The target is a DUF2007 domain-containing protein from Bacteroidota, and the sequence used may represent just one domain of it. Its binding site is mostly helical, with neighbouring strand and loop residues, and mixes acidic side chains with hydrophobic patches.

Target sequence: MTETWEVIYSTPLPHRAELAKALLLEHDISAVVINKQSSSYPTIGWGKSEVHVLAQDAILAKVILENEATFS

The starting binder is a nanobody (VHH): EVQLVESGGGLVQAGGSLRLSCAASGFTVGDVRMGWYRQAPGKQRVVVASITTRGITVYPDSVKGRFTISRDNAKNTVYLQMNSLKPEDTAVYYCAKASSGYKPGIDHWGQGTQVTVSS

Modelled complex:
Amino acid sequence: MTETWEVIYSTPLPHRAELAKALLLEHDISAVVINKQSSSYPTIGWGKSEVHVLAQDAILAKVILENEATFS
Amino acid sequence: EVQLVESGGGLVQAGGSLRLSCAASGFTVGDVRMGWYRQAPGKQRVVVASITTRGITVYPDSVKGRFTISRDNAKNTVYLQMNSLKPEDTAVYYCAKASSGYKPGIDHWGQGTQVTVSS
Repeated sequence: MTETWEVIYSTPLPHRAELAKALLLEHDISAVVINKQSSSYPTIGWGKSEVHVLAQDAILAKVILENEATFS
Repeated sequence: EVQLVESGGGLVQAGGSLRLSCAASGFTVGDVRMGWYRQAPGKQRVVVASITTRGITVYPDSVKGRFTISRDNAKNTVYLQMNSLKPEDTAVYYCAKASSGYKPGIDHWGQGTQVTVSS
């Protein structure tokens, strides 16, 4: 099994990323939120938060998020 | 040793129904997330149903309302009821066992069962 992690959700709003992580955990999916800032534009409001899951969980994780109106 | 054995596939006309079974051994189906995936020729394997340890189910829009995942812990078996079948549902269907504990991912797949939906 490959332990490659994939980004399945990205948002400029960190609380949205944490909500997505919490929803995935309710479905027995481990996720990590990574806050990134563009190296070309390191100004306030230009960063983004990414939700990462293991590649084998990525399609299911996307389906879970798409089923929730707040993430579609 | 973990084993997943799918059954119930076959040829069915559009609009028909099939019930797939996944008999599990080597673990208890209620203790891990279980799922059904399908793979058509030339396409990636994709989830069509998932059920959590707490019984929460999830489906993609393409099958929602037509497919139902369930489990029978006494028989250690997971089911997929497929109704209103369409030709685009033609694929090999796989039962999947998520990793135990806090480990992510799928750690075991069944051999697959062919479902063919004719028009």

Residues are numbered sequentially along each chain, not by an antibody scheme. All structures and outcomes are predictions, with no affinity measurements behind them.

Initially, binder Arg33 in CDR1 spans target Asp28 and Asp57, while CDR2 lies along target Glu26 to Asp28. CDR3 reaches target Trp5, Ser30, Leu54, Gln56 and Asp57, and framework residues rest against target Ile59, Leu60 and Val63. Each trial is compared with the parent, the best design up to that point.

Trial 1 combines Thr52→Ser in CDR2 with Gly105→Pro and Ile106→Phe in CDR3, and underperforms in silico. The smaller serine keeps target His27 but loses Asp28, and the edited CDR3 positions lose their backbone hydrogen bonds to target Asp57 and Gln56. Proline may distort the loop, though its effect is not isolated.

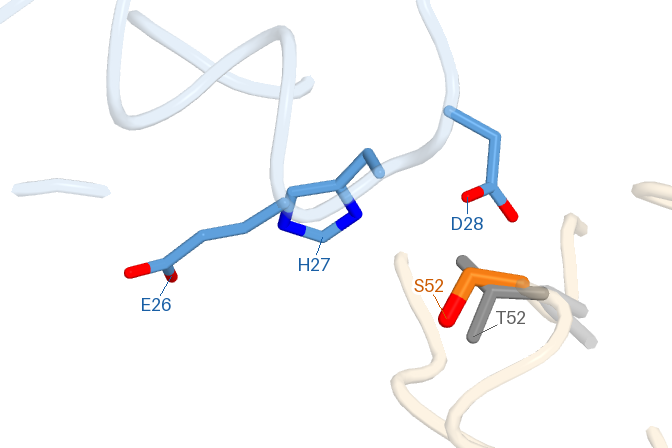
Thr52→Ser beside target Glu26, His27 and Asp28, with the old side chain gray, the new one orange and target residues blue. Only one of the repeated predictions is pictured each time, with dashes for its possible hydrogen bonds; some don't hold up in repeat predictions, and the text doesn't count them.

Trial 2, Ala98→Ser in CDR3, is predicted to be harmless but no improvement. Neither side chain makes lasting contact with the target, and the parent stays.

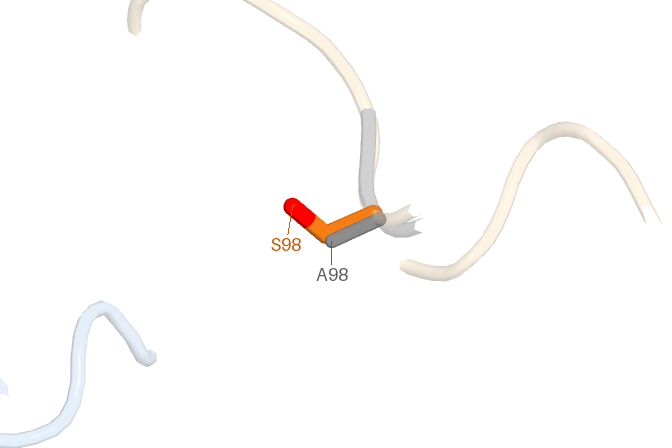
Ala98→Ser, with no target residue close enough to draw.

Trial 3 makes Tyr102→Gly and Pro104→Arg in CDR3, and outperforms the parent in silico. Position 102 loses its backbone hydrogen bond to target Ser30. Whereas proline rested on target Trp5 and Leu54, arginine only grazes Glu3, Leu54 and Gln56. These contacts do not explain the gain, although positive charge may suit the acidic site. Both edits are carried forward.

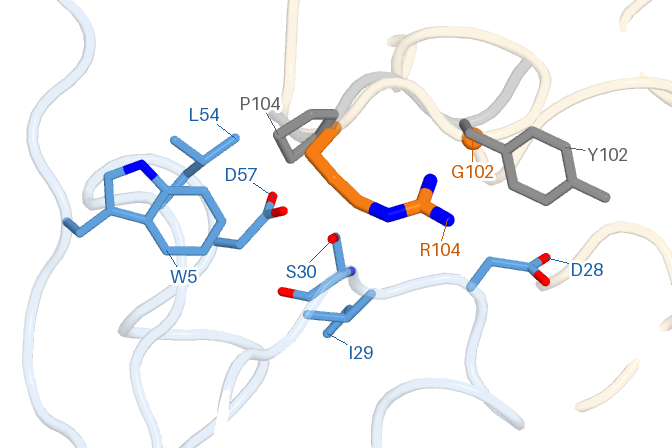
Tyr102→Gly and Pro104→Arg near target Trp5, Ser30 and Leu54.

Trial 4 repeats Ala98→Ser on the new parent, where it is predicted to be helpful and is kept. Serine still has no stable target partner, and binder Val46 loses target Ile59, so the benefit is unexplained. The contrast with trial 2 suggests that it depends on the surrounding loop.

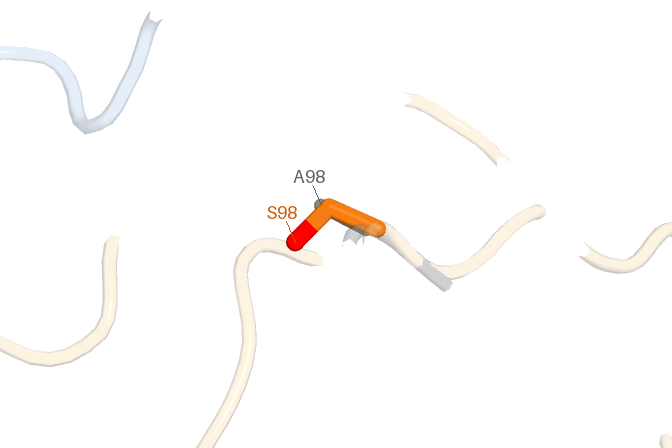
Ala98→Ser, with no target residue in drawing range.

Trial 5, Arg33→Lys in CDR1, is predicted to be very harmful. Lysine still lies against target Asp28 and Leu60, but lacks arginine's hydrogen bond to the Asp28 backbone and salt bridge to Asp57. Binder Ile106 also loses contacts with target Gln56 and Asp57. Arginine's broader charged group may span this arrangement better.

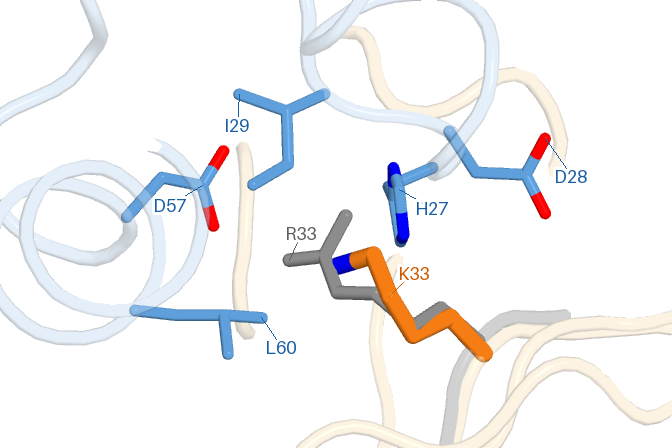
Arg33→Lys among target Asp28, Asp57 and Leu60.

Trial 6 joins Arg33→Lys to Thr52→Ser and Ile56→Arg in CDR2, and greatly underperforms in silico. Here lysine keeps the salt bridge to target Asp57, and both new CDR2 residues bond to target Glu26. Binder Ile106 again loses contacts, suggesting that added polar bonds cannot offset a disturbed CDR3.

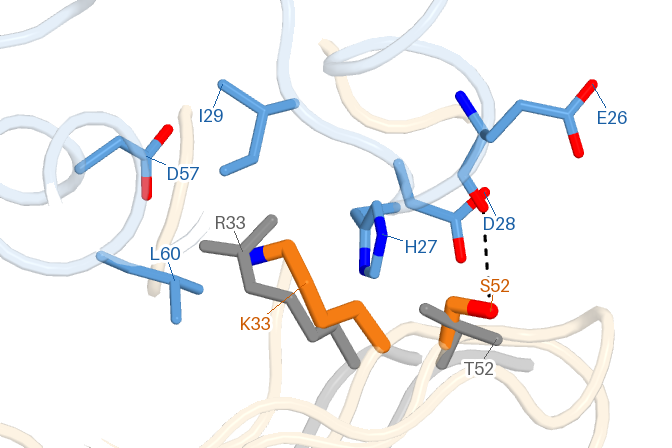
Arg33→Lys and Thr52→Ser near target Glu26, Asp28 and Asp57.

Trial 7, Lys103→His in CDR3, is predicted to be neutral and is not kept. Histidine turns a glancing contact with target Ser30 into hydrogen bonding, but binder Gly102 loses its own bond there, perhaps an even exchange.

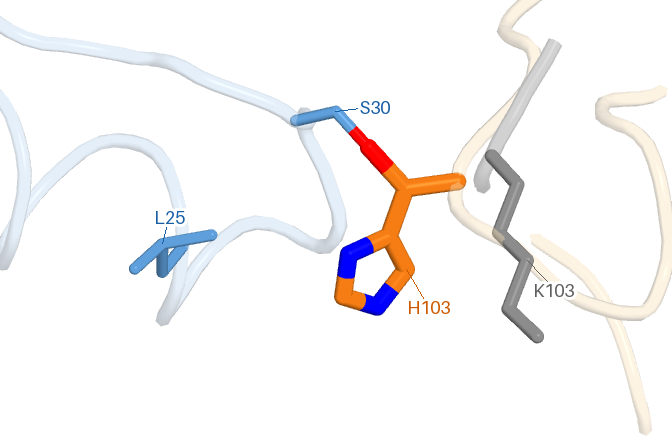
Lys103→His beside target Leu25 and Ser30.

Trial 8 brings together Asp31→Ser and Arg33→Lys in CDR1 with Gly105→Lys in CDR3. It outperforms the parent in silico and replaces it. The pose shifts: where glycine made only faint contact, Lys105 lies against target Leu54 and forms a salt bridge with Glu3. Binder Lys103 now engages target Glu3 and Trp5, while some contacts along target Leu60, Val63 and Asn67 disappear. Lys33 retains arginine's bonds to target Asp28 and Asp57, and Ser31 removes a negative charge without engaging the target. Better charge matching is a plausible cause, but no edit can be credited alone.

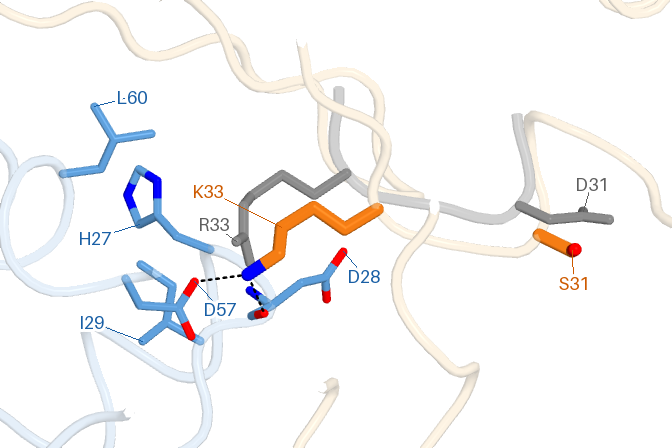
Asp31→Ser and Arg33→Lys with target Asp28, Asp57 and Leu60.

Trial 9, Ser98→Asp with Arg104→Glu in CDR3, is predicted to be very harmful. In the parent, Ser98 skims target Gln56, while Arg104 lies against target Asp28 and hydrogen-bonds to Ser30 and Gln56. The variant cannot be placed reliably, possibly because the acidic site repels the added carboxylates.

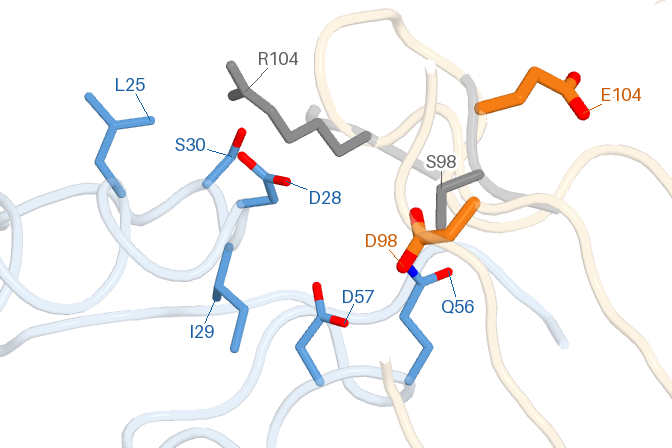
Ser98→Asp and Arg104→Glu overlaid on the parent's pose, near target Asp28, Ser30 and Gln56.

Trial 10 carries Arg54→Lys and Val58→Gln in CDR2 plus Ile106→Gln, and underperforms severely in silico. The original residues meet the target's Glu26 backbone, Leu60 and Gln56, respectively. Making hydrophobic positions polar may be costly, but without a dependable pose the cause remains open.

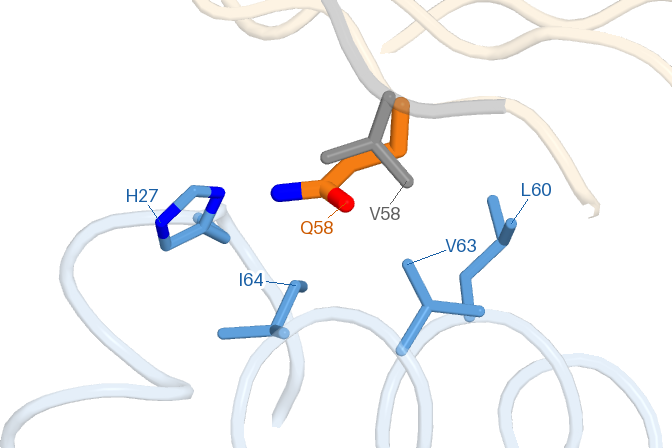
Val58→Gln overlaid on the parent's pose, near target Leu60, Val63 and Ile64.

In trial 11, Val58→Ile and Lys105→Tyr are together predicted to be very harmful. No trustworthy complex emerges. Tyrosine lacks the charge that paired with target Glu3, and isoleucine could crowd target Leu60, so either might contribute.

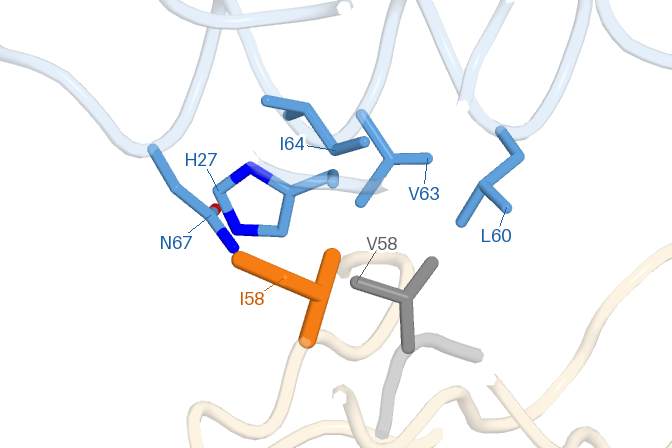
Val58→Ile near target His27, Leu60 and Val63.

Trial 12 returns to Lys103→His and performs about as well in silico as the parent, which stays. Histidine keeps target Trp5, gives up the Glu3 salt bridge and takes over binder Gly102's backbone bond to target Ser30. Charge at 103 therefore seems dispensable while Lys105 is present.

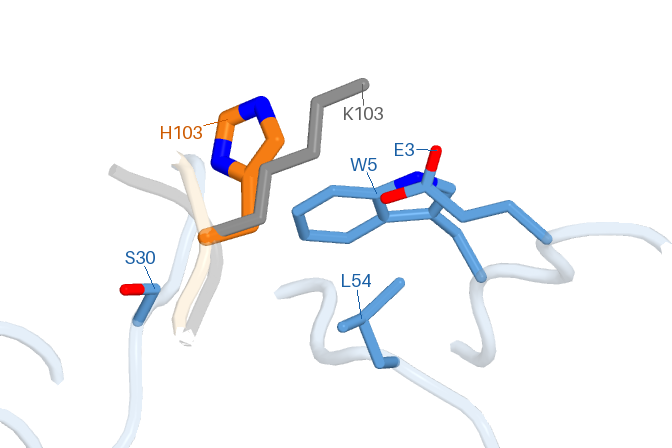
Lys103→His among target Glu3, Trp5 and Ser30.

With Thr52→His and Arg104→His, trial 13 underperforms by a wide margin in silico. Its placement is uncertain. Histidine may be too bulky where threonine fits against target His27 and Asp28, or too short and weakly charged to replace arginine beside target Asp28 and Ser30.

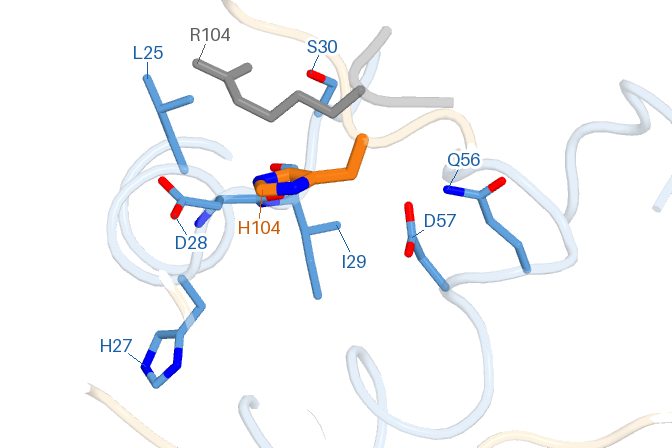
Arg104→His overlaid on the parent's pose, near target Asp28, Ser30 and Gln56.

Trial 14 changes CDR3 through Gly102→Glu, Arg104→Tyr and Ile106→Val, a set predicted to be very harmful. Backbone bonds to target Ser30 and Gln56 survive, but tyrosine covers target Asp28 to Ser30 without arginine's hydrogen bond to Ser30. Binder Asp61 also approaches the like-charged target Glu66. With so much preserved, the loop's reduced positive charge may matter.

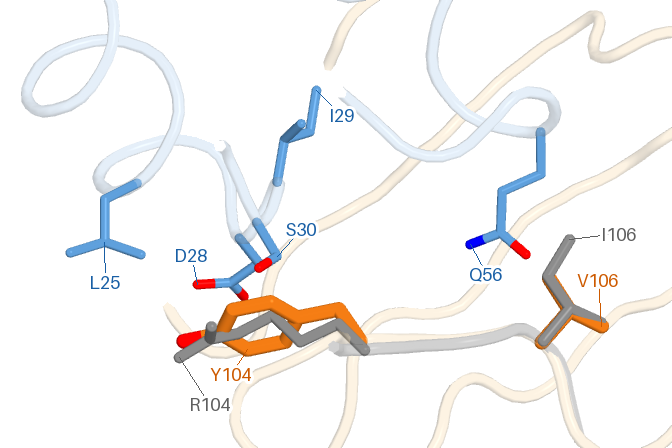
Arg104→Tyr and Ile106→Val beside target Asp28, Ser30 and Gln56.

Trial 15, comprising Gly102→Glu, Lys103→Tyr and Lys105→Gly, greatly underperforms in silico. Tyrosine maintains contact with target Trp5, but the salt bridges to Glu3 vanish, and binder Lys33 and Arg104 lose hydrogen bonds. Extra packing against target Ile59 and Leu60 apparently cannot compensate.

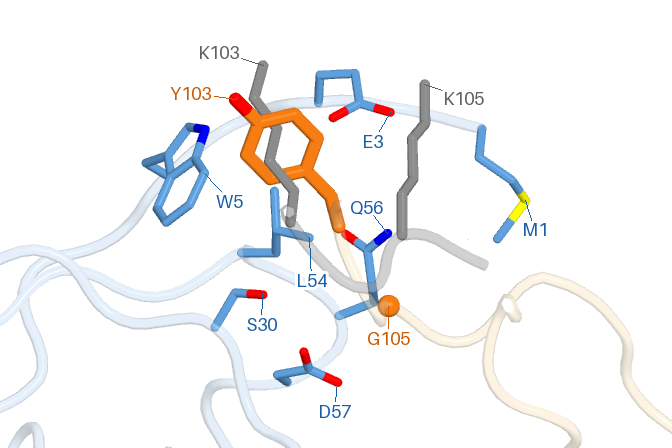
Lys103→Tyr and Lys105→Gly near target Glu3, Trp5 and Leu54.

Trial 16 restores starting residues through Arg104→Pro and Lys105→Gly, and is predicted to be very harmful. The side chains that reached target Asp28, Ser30, Glu3 and Leu54 are gone, and no reliable pose results. The parent may have come to depend on its basic loop.

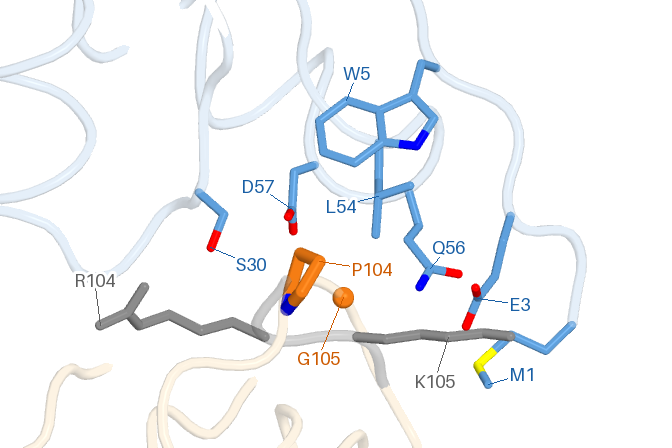
Arg104→Pro and Lys105→Gly with target Glu3, Ser30 and Leu54.

Trial 17 pairs Thr53→Ser with Ile56→Arg in CDR2 and underperforms in silico. Serine preserves the hydrogen bonds to target Asp28. Arginine forms a salt bridge with target Glu26 and rests on His27, which isoleucine only brushed. The contacts offer no explanation for the decline.

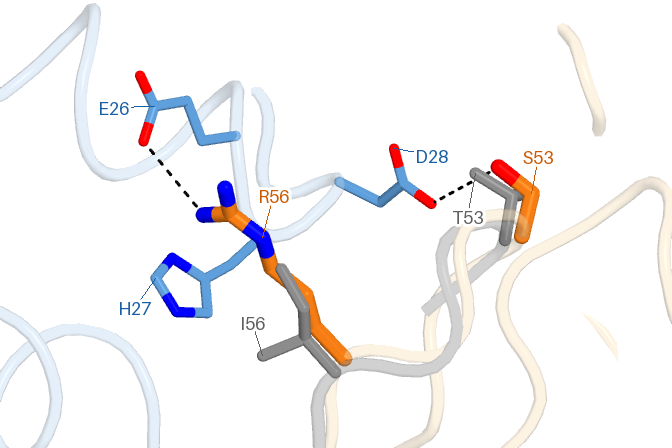
Thr53→Ser and Ile56→Arg along target Glu26, His27 and Asp28.

Trial 18, Ser50→Lys in CDR2, is predicted to be very harmful. Serine sits at the edge of target Leu60, and the variant has no convincing placement. A long, charged side chain probably fits poorly beside this hydrophobic surface.

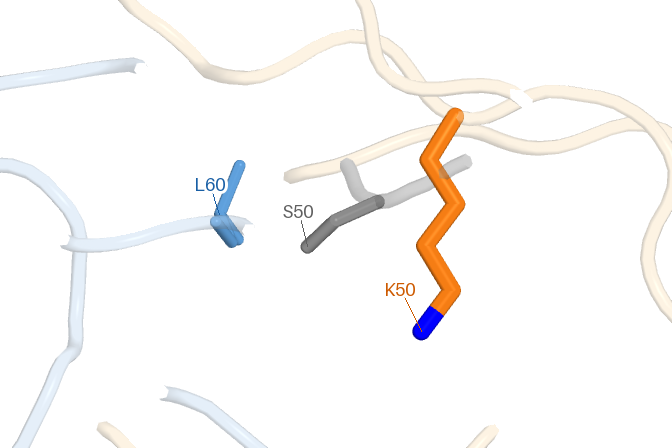
Ser50→Lys beside target Leu60.

Trial 19 makes Thr52→Ser and Arg54→Leu, which are predicted to be harmless but are not adopted. Serine loses target Asp28, and leucine loses the bond to the target's Glu26 backbone. New contacts with target Asp28, including packing by binder Thr53 and a salt bridge from binder Arg104, may balance this.

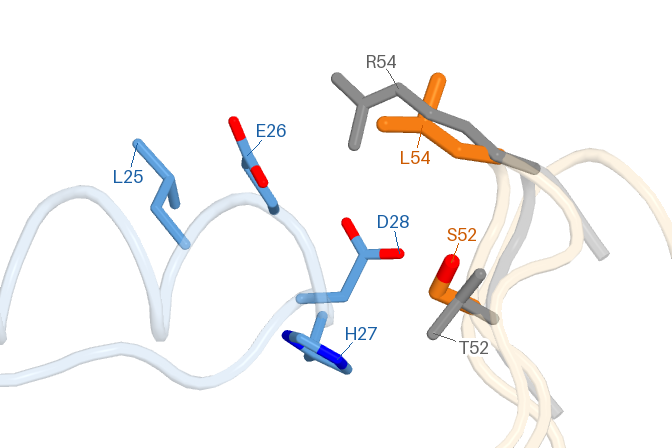
Thr52→Ser and Arg54→Leu along target Glu26, His27 and Asp28.

The best design overall comes from trial 8 and carries Asp31→Ser, Arg33→Lys, Ala98→Ser, Tyr102→Gly, Pro104→Arg and Gly105→Lys. It far outperforms the start in silico, with an interface modelled at moderate confidence.

Final sequence: EVQLVESGGGLVQAGGSLRLSCAASGFTVGSVKMGWYRQAPGKQRVVVASITTRGITVYPDSVKGRFTISRDNAKNTVYLQMNSLKPEDTAVYYCAKSSSGGKRKIDHWGQGTQVTVSS

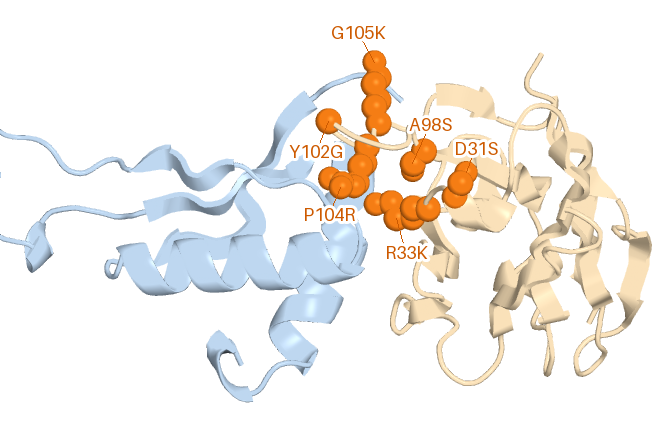
The final complex, with the target pale blue, the binder pale orange and side chains that differ from the start as orange spheres.

For this target, the predictions favor a positively charged CDR3, with Arg104 against target Asp28 and Ser30, and Lys105 against target Glu3 and Leu54. Binder position 103 accepts lysine or histidine beside target Trp5, while Gly102 and Ile106 supply backbone bonds to target Ser30 and Gln56. Serine at 98 helps in the edited loop. At binder position 33, they favor a basic residue spanning target Asp28 and Asp57, with lysine succeeding only alongside Ser31 and Lys105.

Elsewhere, the favored binder keeps small hydroxyl-bearing residues at 52 and 53 against target His27 and Asp28, a small residue at 50, and hydrophobic Val47 and Val58 near target Leu60. The predictions disfavor lysine at 50 and, on the evidence of combined edits, adding acids to CDR3, replacing Arg104 or Lys105, or placing arginine at 56 despite its added salt bridge.